Student: What is the target?

Tutor: A stress-response A/B barrel domain-containing protein from Sordariomycetes fungi, possibly just one domain of it. The binder is a nanobody.

Student: Here is the target sequence: MAFTRIGLIALADDVKRDEAITRFSNFANDCKKEDGQTYIVASKASKCQVLTDVPGSQPWTVVYEITFANEADMEYYQTKDPIYQELMRQAAEGKATGFIAVSATGF

And the starting nanobody: QVQLVESGGGLVQAGGSLRLSCAASGFIFRLNVMAWYRQAPGKEREWVAAIMADGDSSKYADSVKGRFTISRDNAKNTVYLQMNSLKPEDTAVYYCYVLLARPYWGQGTQVTVSA

Co-folded model of the target and the binder:
């Protein structure tokens, strides 16, 4: 059963936002395990807008969806994938002001 | 509730060492990159180091490379910063950091390096 990861990224800067959209959209092609094989079934990302905005809301401007064949591949993505880990390091360095991700099966 | 609690700061002479700890709770620690920032008097808060979720990879600001080592213990939900060869310019409040739905900061721990 496929595992779907859906996330939001808070990026106010238009250039950084568009870069993130491109990066996350290409994960199915770019993310690989140590043997050089791809493992992400599908990836897509887009600019988005918060519809339930309130004062103090983060600038949630990027939404992404990543499909994994199984939970083990999602665990590898979250903990070991060098492309994802570098993006999360950049976020922790101050590039982004928020990051939220959820997962679901049967989606 | 997310909590980050730093400890281990203090006064040390130049050339000395300190080890900072940050106890984390209220989120899934093992899945998140953890970082240290610092803020010297009159300056903006600056990034110092980050450690990846698996603990095998870390990155440092140029000013601390070779002197500071970030590490984590995912069983204890704790991140560490070993600071060696300390310089007066390292004097700052040091903050533990995680980016979740918003930035989360610890209360900070003071490090003072005297000449």
């Amino acid at each position: 059963m496929a595992f779907t990861r859906i996330g939001l990224i808070a990026l106010a800067d238009d250039v950084k936002r568009d870069e993130a959209i491109t990066r996350f959209s290409n994960f199915a092609n770019d993310c690989k395990k140590e043997d050089g094989q791809t493992y992400i079934v599908a990836s897509k990302a887009s600019k988005c807008q918060v519809l339930t905005d309130v004062p103090g809301s983060q600038p949630w401007t990027v939404v992404y969806e990543i499909t994994f064949a199984n939970e083990a591949d999602m665990e590898y993505y979250q903990t070991k994938d060098p492309i994802y880990q570098e993006l999360m390091r950049q976020a922790a360095e101050g590039k982004a002001t928020g990051f939220i991700a959820v997962s679901a099966t049967g989606f | 509730q997310v909590q980050l609690v730093e400890s281990g700061g203090g006064l040390v002479q130049a050339g000395g060492s300190l080890r900072l700890s940050c106890a984390a709770s209220g989120f899934i620690f093992r899945l998140n990159v953890m970082a240290w920032y610092r803020q010297a008097p009159g300056k903006e808060r600056e990034w110092v180091a980050a450690i990846m979720a698996d603990g095998d990879s870390s990155k440092y600001a140029d000013s601390v490379k070779g002197r500071f080592t970030i590490s984590r213990d995912n069983a204890k939900n704790t991140v560490y910063l070993q600071m060696n060869s300390l310089k007066p310019e390292d004097t700052a409040v040091y903050y533990c950091y995680v980016l979740l739905a918003r930035p989360y900061w610890g209360q900070g721990t003071q490090v003072t390096v005297s000449a």

Numbering runs sequentially along each chain. Where is the site?

Tutor: It covers a helical stretch of the target from E75 to E93, the loop and strand that follow through I100, and a loop carrying Q58 and W60. All structures here, and all verdicts on binding, come from computation rather than measurement.

Student: Round 1 swaps L100->V + A101->P in the binder's CDR3. Both old backbones hydrogen-bond to target F99, and A101's also to target Q58. Improvement or liability?

Tutor: A predicted liability. V100 hardly reaches F99. P101 keeps its F99 bond and rests against target I100, but loses the Q58 bond. Weakened backbone pairing probably explains it, so the starting design remains the incumbent, our best so far.

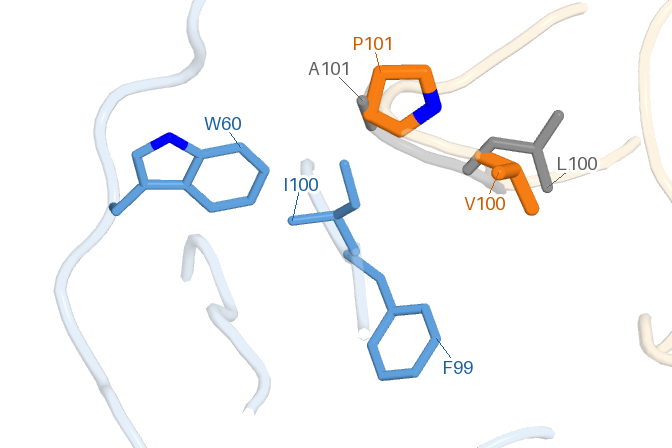
A101->P and L100->V near target W60, F99 and I100, with old side chains gray, new ones orange and target residues blue. The close-ups each come from a single predicted structure, whose polar contacts are dashed; the description keeps to bonds found in a majority of the models.

Student: Round 2 is L31->Q + L99->Y. In CDR1, L31 touches target Q78; in CDR3, L99 nestles against target A91, A96, T97, G98 and F99. Does this make a better binder?

Tutor: No, a far worse one by prediction, with no reliable bound structure. Tyrosine may be too bulky for leucine's niche, though L31->Q could also be responsible.

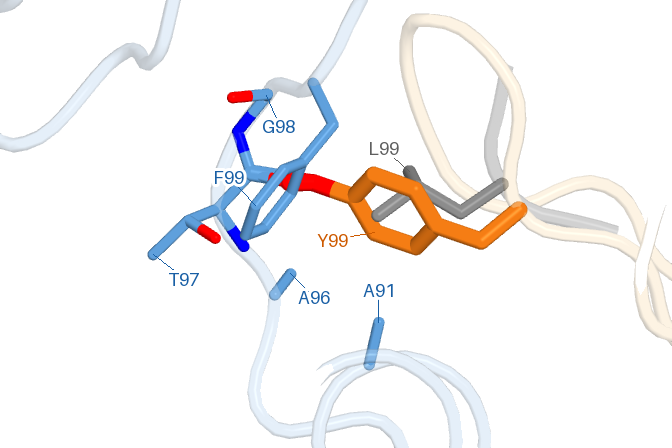
L99->Y beside target A91, A96, T97, G98 and F99.

Student: Round 3 tries L31->A + A53->V. L31 meets target Q78, and the backbone of A53, in CDR2, bonds to target Q85. Enhancing, neutral or detrimental?

Tutor: Strongly detrimental, the prediction says, and the docking becomes uncertain. Alanine may give up useful packing, or branched valine may crowd the helix.

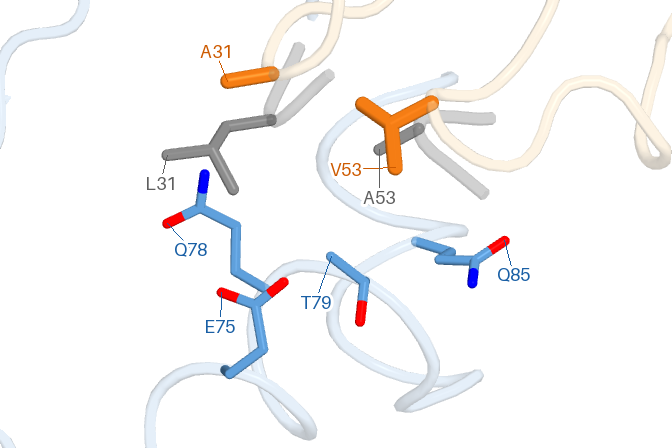
A53->V and L31->A with target E75, Q78, T79 and Q85.

Student: Round 4 is Y97->V + L99->W, both in CDR3. Y97 lies against target A92, and L99 in its niche beside the target strand. Worth keeping?

Tutor: No, predicted binding declines sharply, leaving no trustworthy placement. Valine may fall short of A92, while tryptophan may overfill the niche.

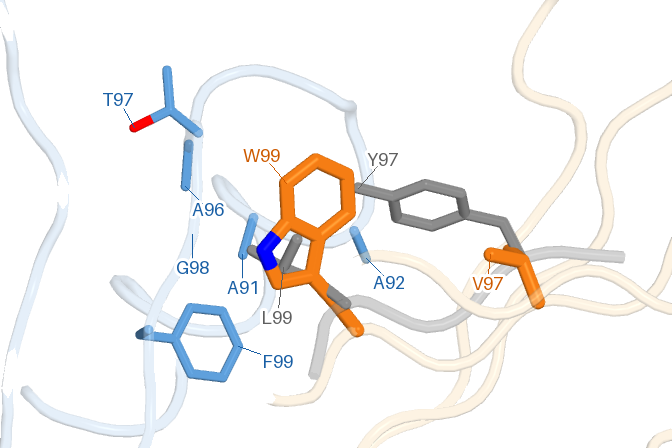
L99->W and Y97->V with target A91, A92 and A96 through F99.

Student: Round 5 brings D54->Y + Y97->F. D54, in CDR2, only grazes target T79 and K80, while Y97 contacts target A92. A step backward?

Tutor: Yes, modelled binding worsens, although Y54 now presses against T79 and K80, and F97 still meets A92. The contacts don't explain it; perhaps the negative charge near K80 or the hydroxyl at 97 matters.

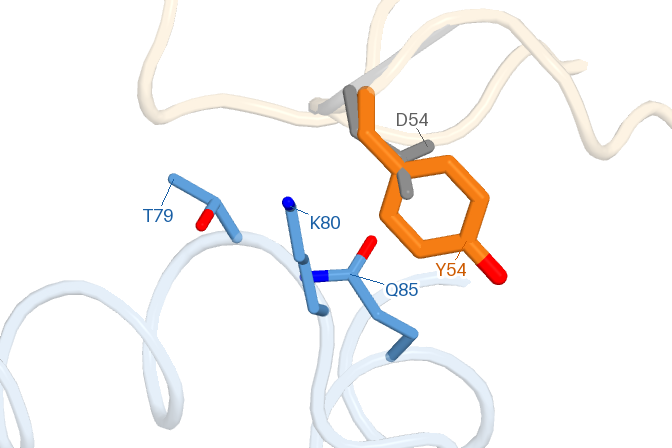
D54->Y near target T79, K80 and Q85.

Student: Round 6 revisits those positions, facing target T79, K80 and A92, with D54->N + Y97->S. Does that help or hurt?

Tutor: It's predicted to hurt badly, and no dependable complex emerges. Asparagine keeps the shape but drops the charge, and serine removes the ring. Either loss could count.

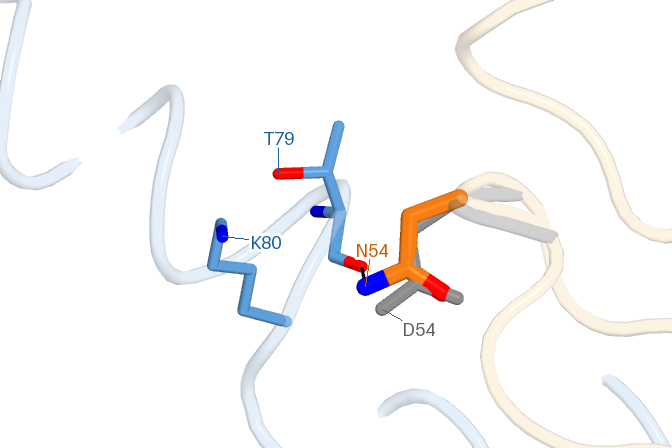
D54->N beside target T79 and K80.

Student: Round 7 is L99->T + L100->F. L99 sits between target A91 and the strand, and L100's backbone pairs with target F99. Is the binder any better?

Tutor: No, it's expected to be much worse, without a credible binding mode. Smaller, polar threonine fares as poorly as the aromatics at 99, suggesting that leucine's shape fits, though each came with another swap.

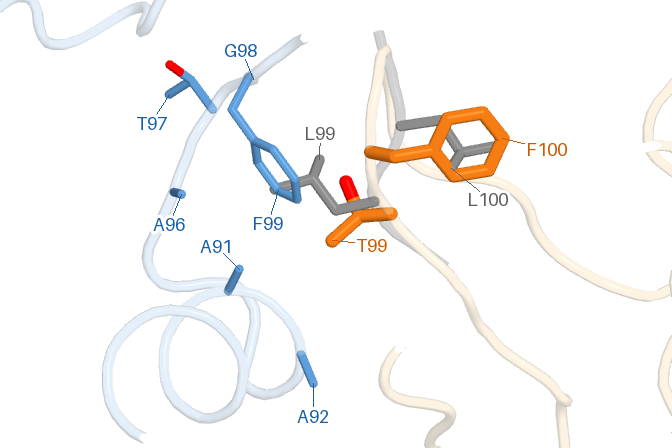
L99->T and L100->F with target A91, A92 and A96 through F99.

Student: Round 8 tries A53->G + Y97->K, replacing the residues that bond to target Q85 and lean on target A92. How would you classify it?

Tutor: Detrimental to predicted affinity. K97 hydrogen-bonds to A92's backbone, but G53 has no lasting contact, and binder M52 slips off target R89. Flexible glycine may loosen CDR2.

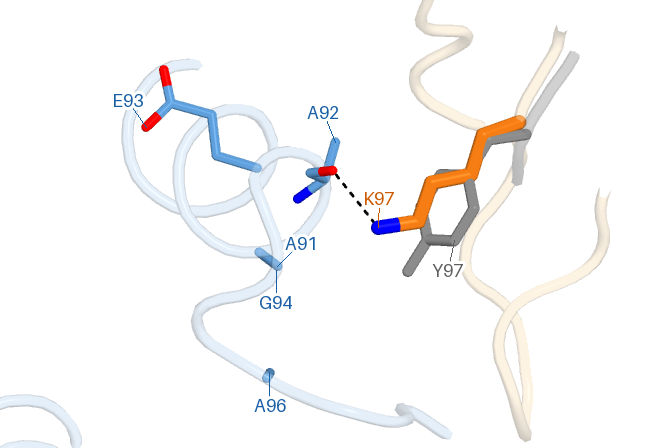
Y97->K near target A91, A92, E93, G94 and A96.

Student: Round 9 is M52->D + A101->D. M52, in CDR2, lies against target Q85 and R89; A101's backbone bonds to target Q58 and F99. Would we keep these?

Tutor: Yes, predicted binding improves greatly, making this the incumbent. D52 forms a salt bridge with R89, and D101 retains both bonds while adding contact with target I100. Binder V33 and A50 now touch R89, while binder K59 leaves that like-charged neighbor for target E93. Better charge matching is a likely reason, though neither swap is isolated.

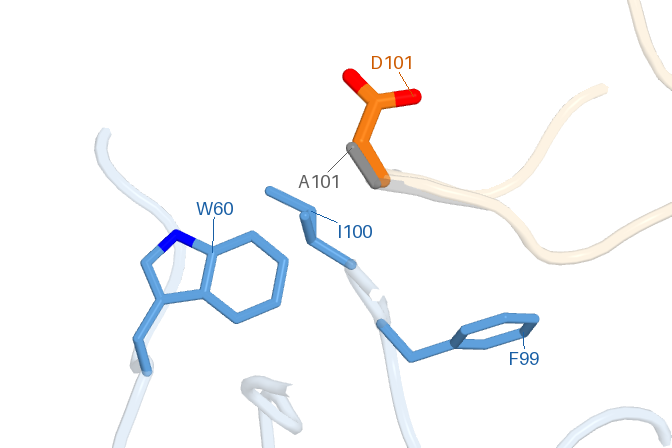
A101->D beside target W60, F99 and I100.

Student: Round 10 brings D52->Y + S57->Y in CDR2. D52 touches target Q85 and bridges to target R89, which S57 merely brushes. Does this set us back?

Tutor: Yes, computed binding worsens. Y52 lies along Q85, E86 and R89 on the target and hydrogen-bonds to E86, while Y57 finds no stable partner. The salt bridges from 52 to R89 and from binder K59 to target E93 both vanish, probably outweighing the added packing.

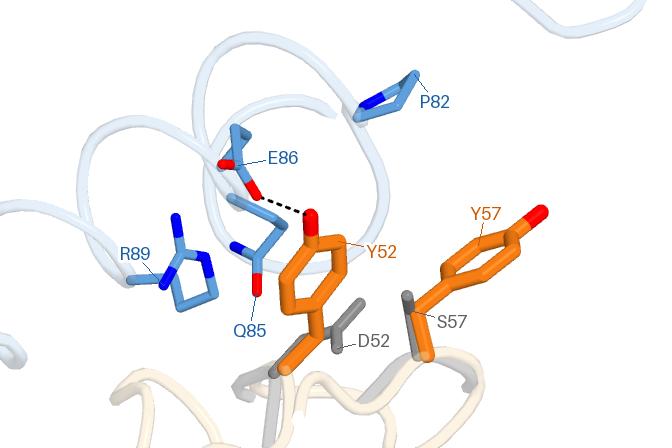
D52->Y and S57->Y near target P82, Q85, E86 and R89.

Student: Round 11 is A53->N + D101->P. A53 touches target T79 and bonds to Q85; D101 bonds to target Q58 and F99 and touches I100. Asset or liability?

Tutor: A large predicted liability. N53 adds a hydrogen bond to target Q78's backbone, but P101 loses its F99 pairing, and binder D54 leaves T79. Proline has no backbone NH and constrains the chain, which may disturb CDR3.

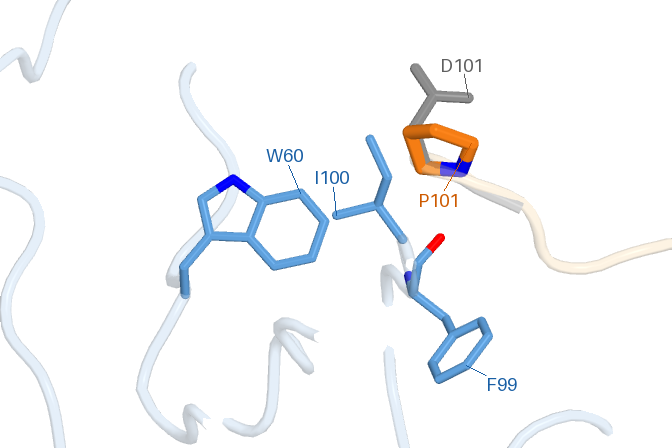
D101->P near target W60, F99 and I100.

Student: Round 12 tries L31->F + L100->Q. L31 contacts target Q78, and L100 pairs with target F99 through its backbone. A better binder?

Tutor: Yes, by prediction, and it becomes the incumbent. F31 spreads across target E75, Q78 and T79, and Q100 preserves the pairing. Binder D52 settles against target R89, though D54 loses T79. The ring's broader coverage of the helix plausibly helps, but glutamine may contribute.

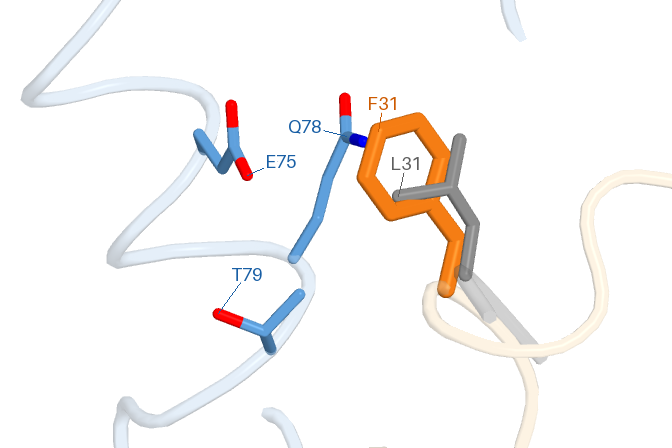
L31->F against target E75, Q78 and T79.

Student: Round 13 is V33->P + D101->P. V33, in CDR1, rests on target M88 and R89; D101 engages target Q58, F99 and I100. Which way does affinity go?

Tutor: Steeply down in the prediction. P33 adds contact with target A92, but P101 loses the Q58 bond, and binder Q100 unpairs from F99. Each proline at 101 has come with a lost backbone bond, so distortion seems likely, although P33 may share the blame.

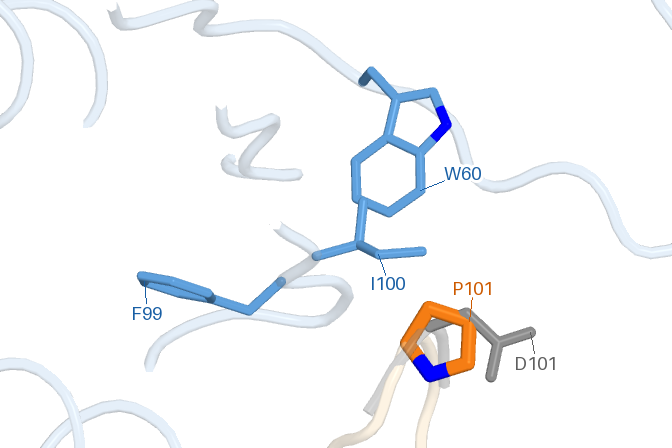
D101->P alongside target W60, F99 and I100.

Student: Round 14 brings I28->T + S57->G. I28, in CDR1, has no consistent target contact, and S57 skims target R89. Are they worth adopting?

Tutor: Yes, predicted binding improves, and this is now the incumbent. T28 still has no partner and G57 still only skims R89, though binder D54 regains target T79. Direct contacts explain little; glycine might let CDR2 settle more comfortably.

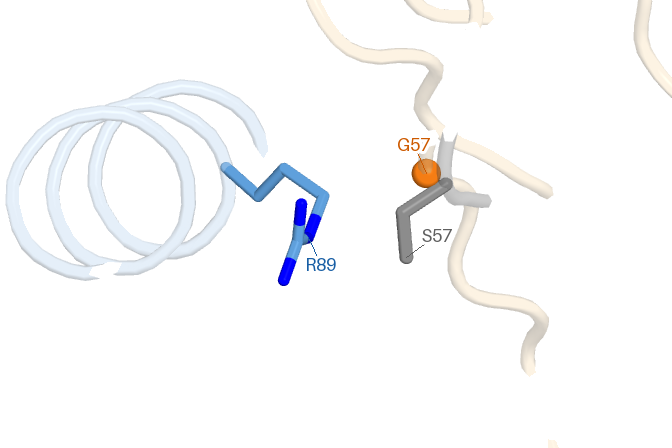
S57->G near target R89.

Student: Round 15 restores two starting residues with D52->M + D101->A. D52 touches target Q85 and bridges to R89; D101 meets target Q58, F99 and I100. Is that a step backward?

Tutor: Yes, a long one for modelled binding. M52 still touches Q85 and R89 but cannot form the salt bridge, and A101 keeps its backbone bonds but loses I100. Binder K59 returns to R89. This supports the aspartates as a pair without dividing the credit.

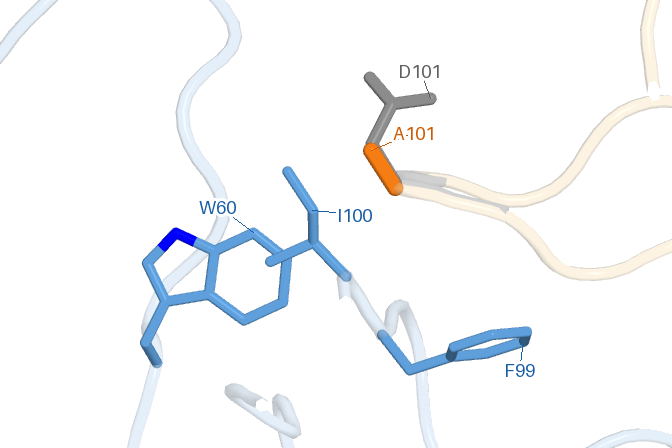
D101->A beside target W60, F99 and I100.

Student: Round 16 is V33->A + P103->Q. V33 contacts target M88 and R89, while P103, in CDR3, scarcely reaches target Q58 and T97. Improvement or liability?

Tutor: A severe liability, as computed. Q103 packs against T97, but A33 reaches only M88, and binder F31, A50 and D54 each lose a helix contact. Valine may brace that face, or proline may hold CDR3 in shape.

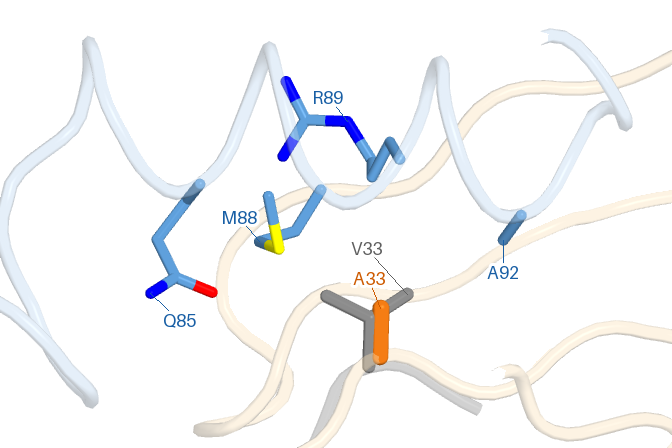
V33->A near target Q85, M88, R89 and A92.

Student: Round 17 tries D52->Y + Q100->D. D52 sits against target Q85 and bridges to R89, and Q100's backbone pairs with target F99. Does it bind better?

Tutor: No, far worse in the prediction. Y52 again bonds to target E86, and again the R89 and E93 salt bridges disappear. D100 keeps its pairing, but binder L99 loses F99. The missing bridges probably hurt, and aspartate at 100 may add to the damage.

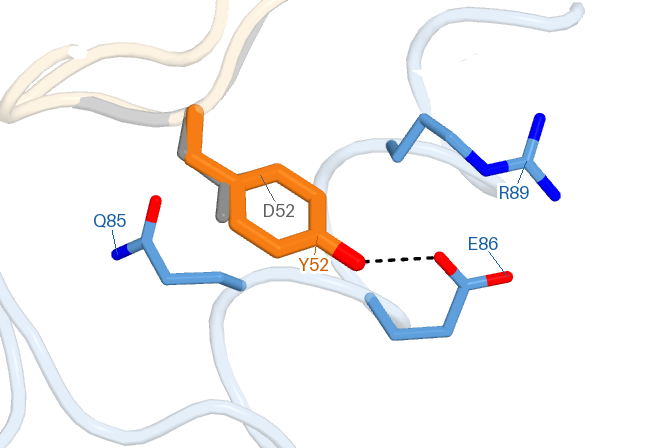
D52->Y with target Q85, E86 and R89.

Student: So which design is best overall?

Tutor: The round 14 incumbent, carrying I28->T + L31->F + M52->D + S57->G + L100->Q + A101->D. It is predicted to bind far better than the start, with a confidently modelled interface.

Its sequence is: QVQLVESGGGLVQAGGSLRLSCAASGFTFRFNVMAWYRQAPGKEREWVAAIDADGDGSKYADSVKGRFTISRDNAKNTVYLQMNSLKPEDTAVYYCYVLQDRPYWGQGTQVTVSA

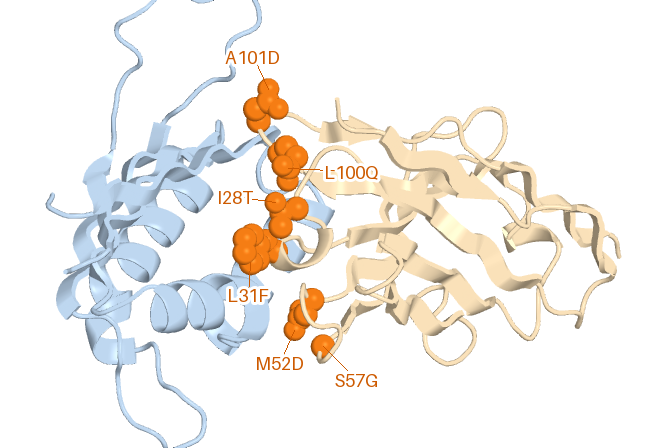
The whole final complex, with the target pale blue, the binder pale orange and side chains that differ from the start as orange spheres.

Student: What does this target want from a binder?

Tutor: Swaps came in pairs, so single-position lessons are inferences. Along the helices, the predictions favor complementary charges: binder D52 with target R89, K59 with E93, D54 with K80 and R30 with E75. They favor an aromatic ring at binder 31, valine at 33 and alanine at 53. Binder Y97 covers target A92, supported by framework Y37 bonding to the backbone of A92 and E93, and W47 resting on E93.

At the target strand, they favor binder leucine at 99, followed by Q100 and D101, whose backbones pair with target F99, with D101 also reaching Q58 and I100. At the binder's margins, T28 and G57 do well together.

They disfavor proline at binder 101, aromatic or small polar replacements for L99, replacing Y97, shrinking 31 or 33, and trading the charge at 52 or 54 for extra packing.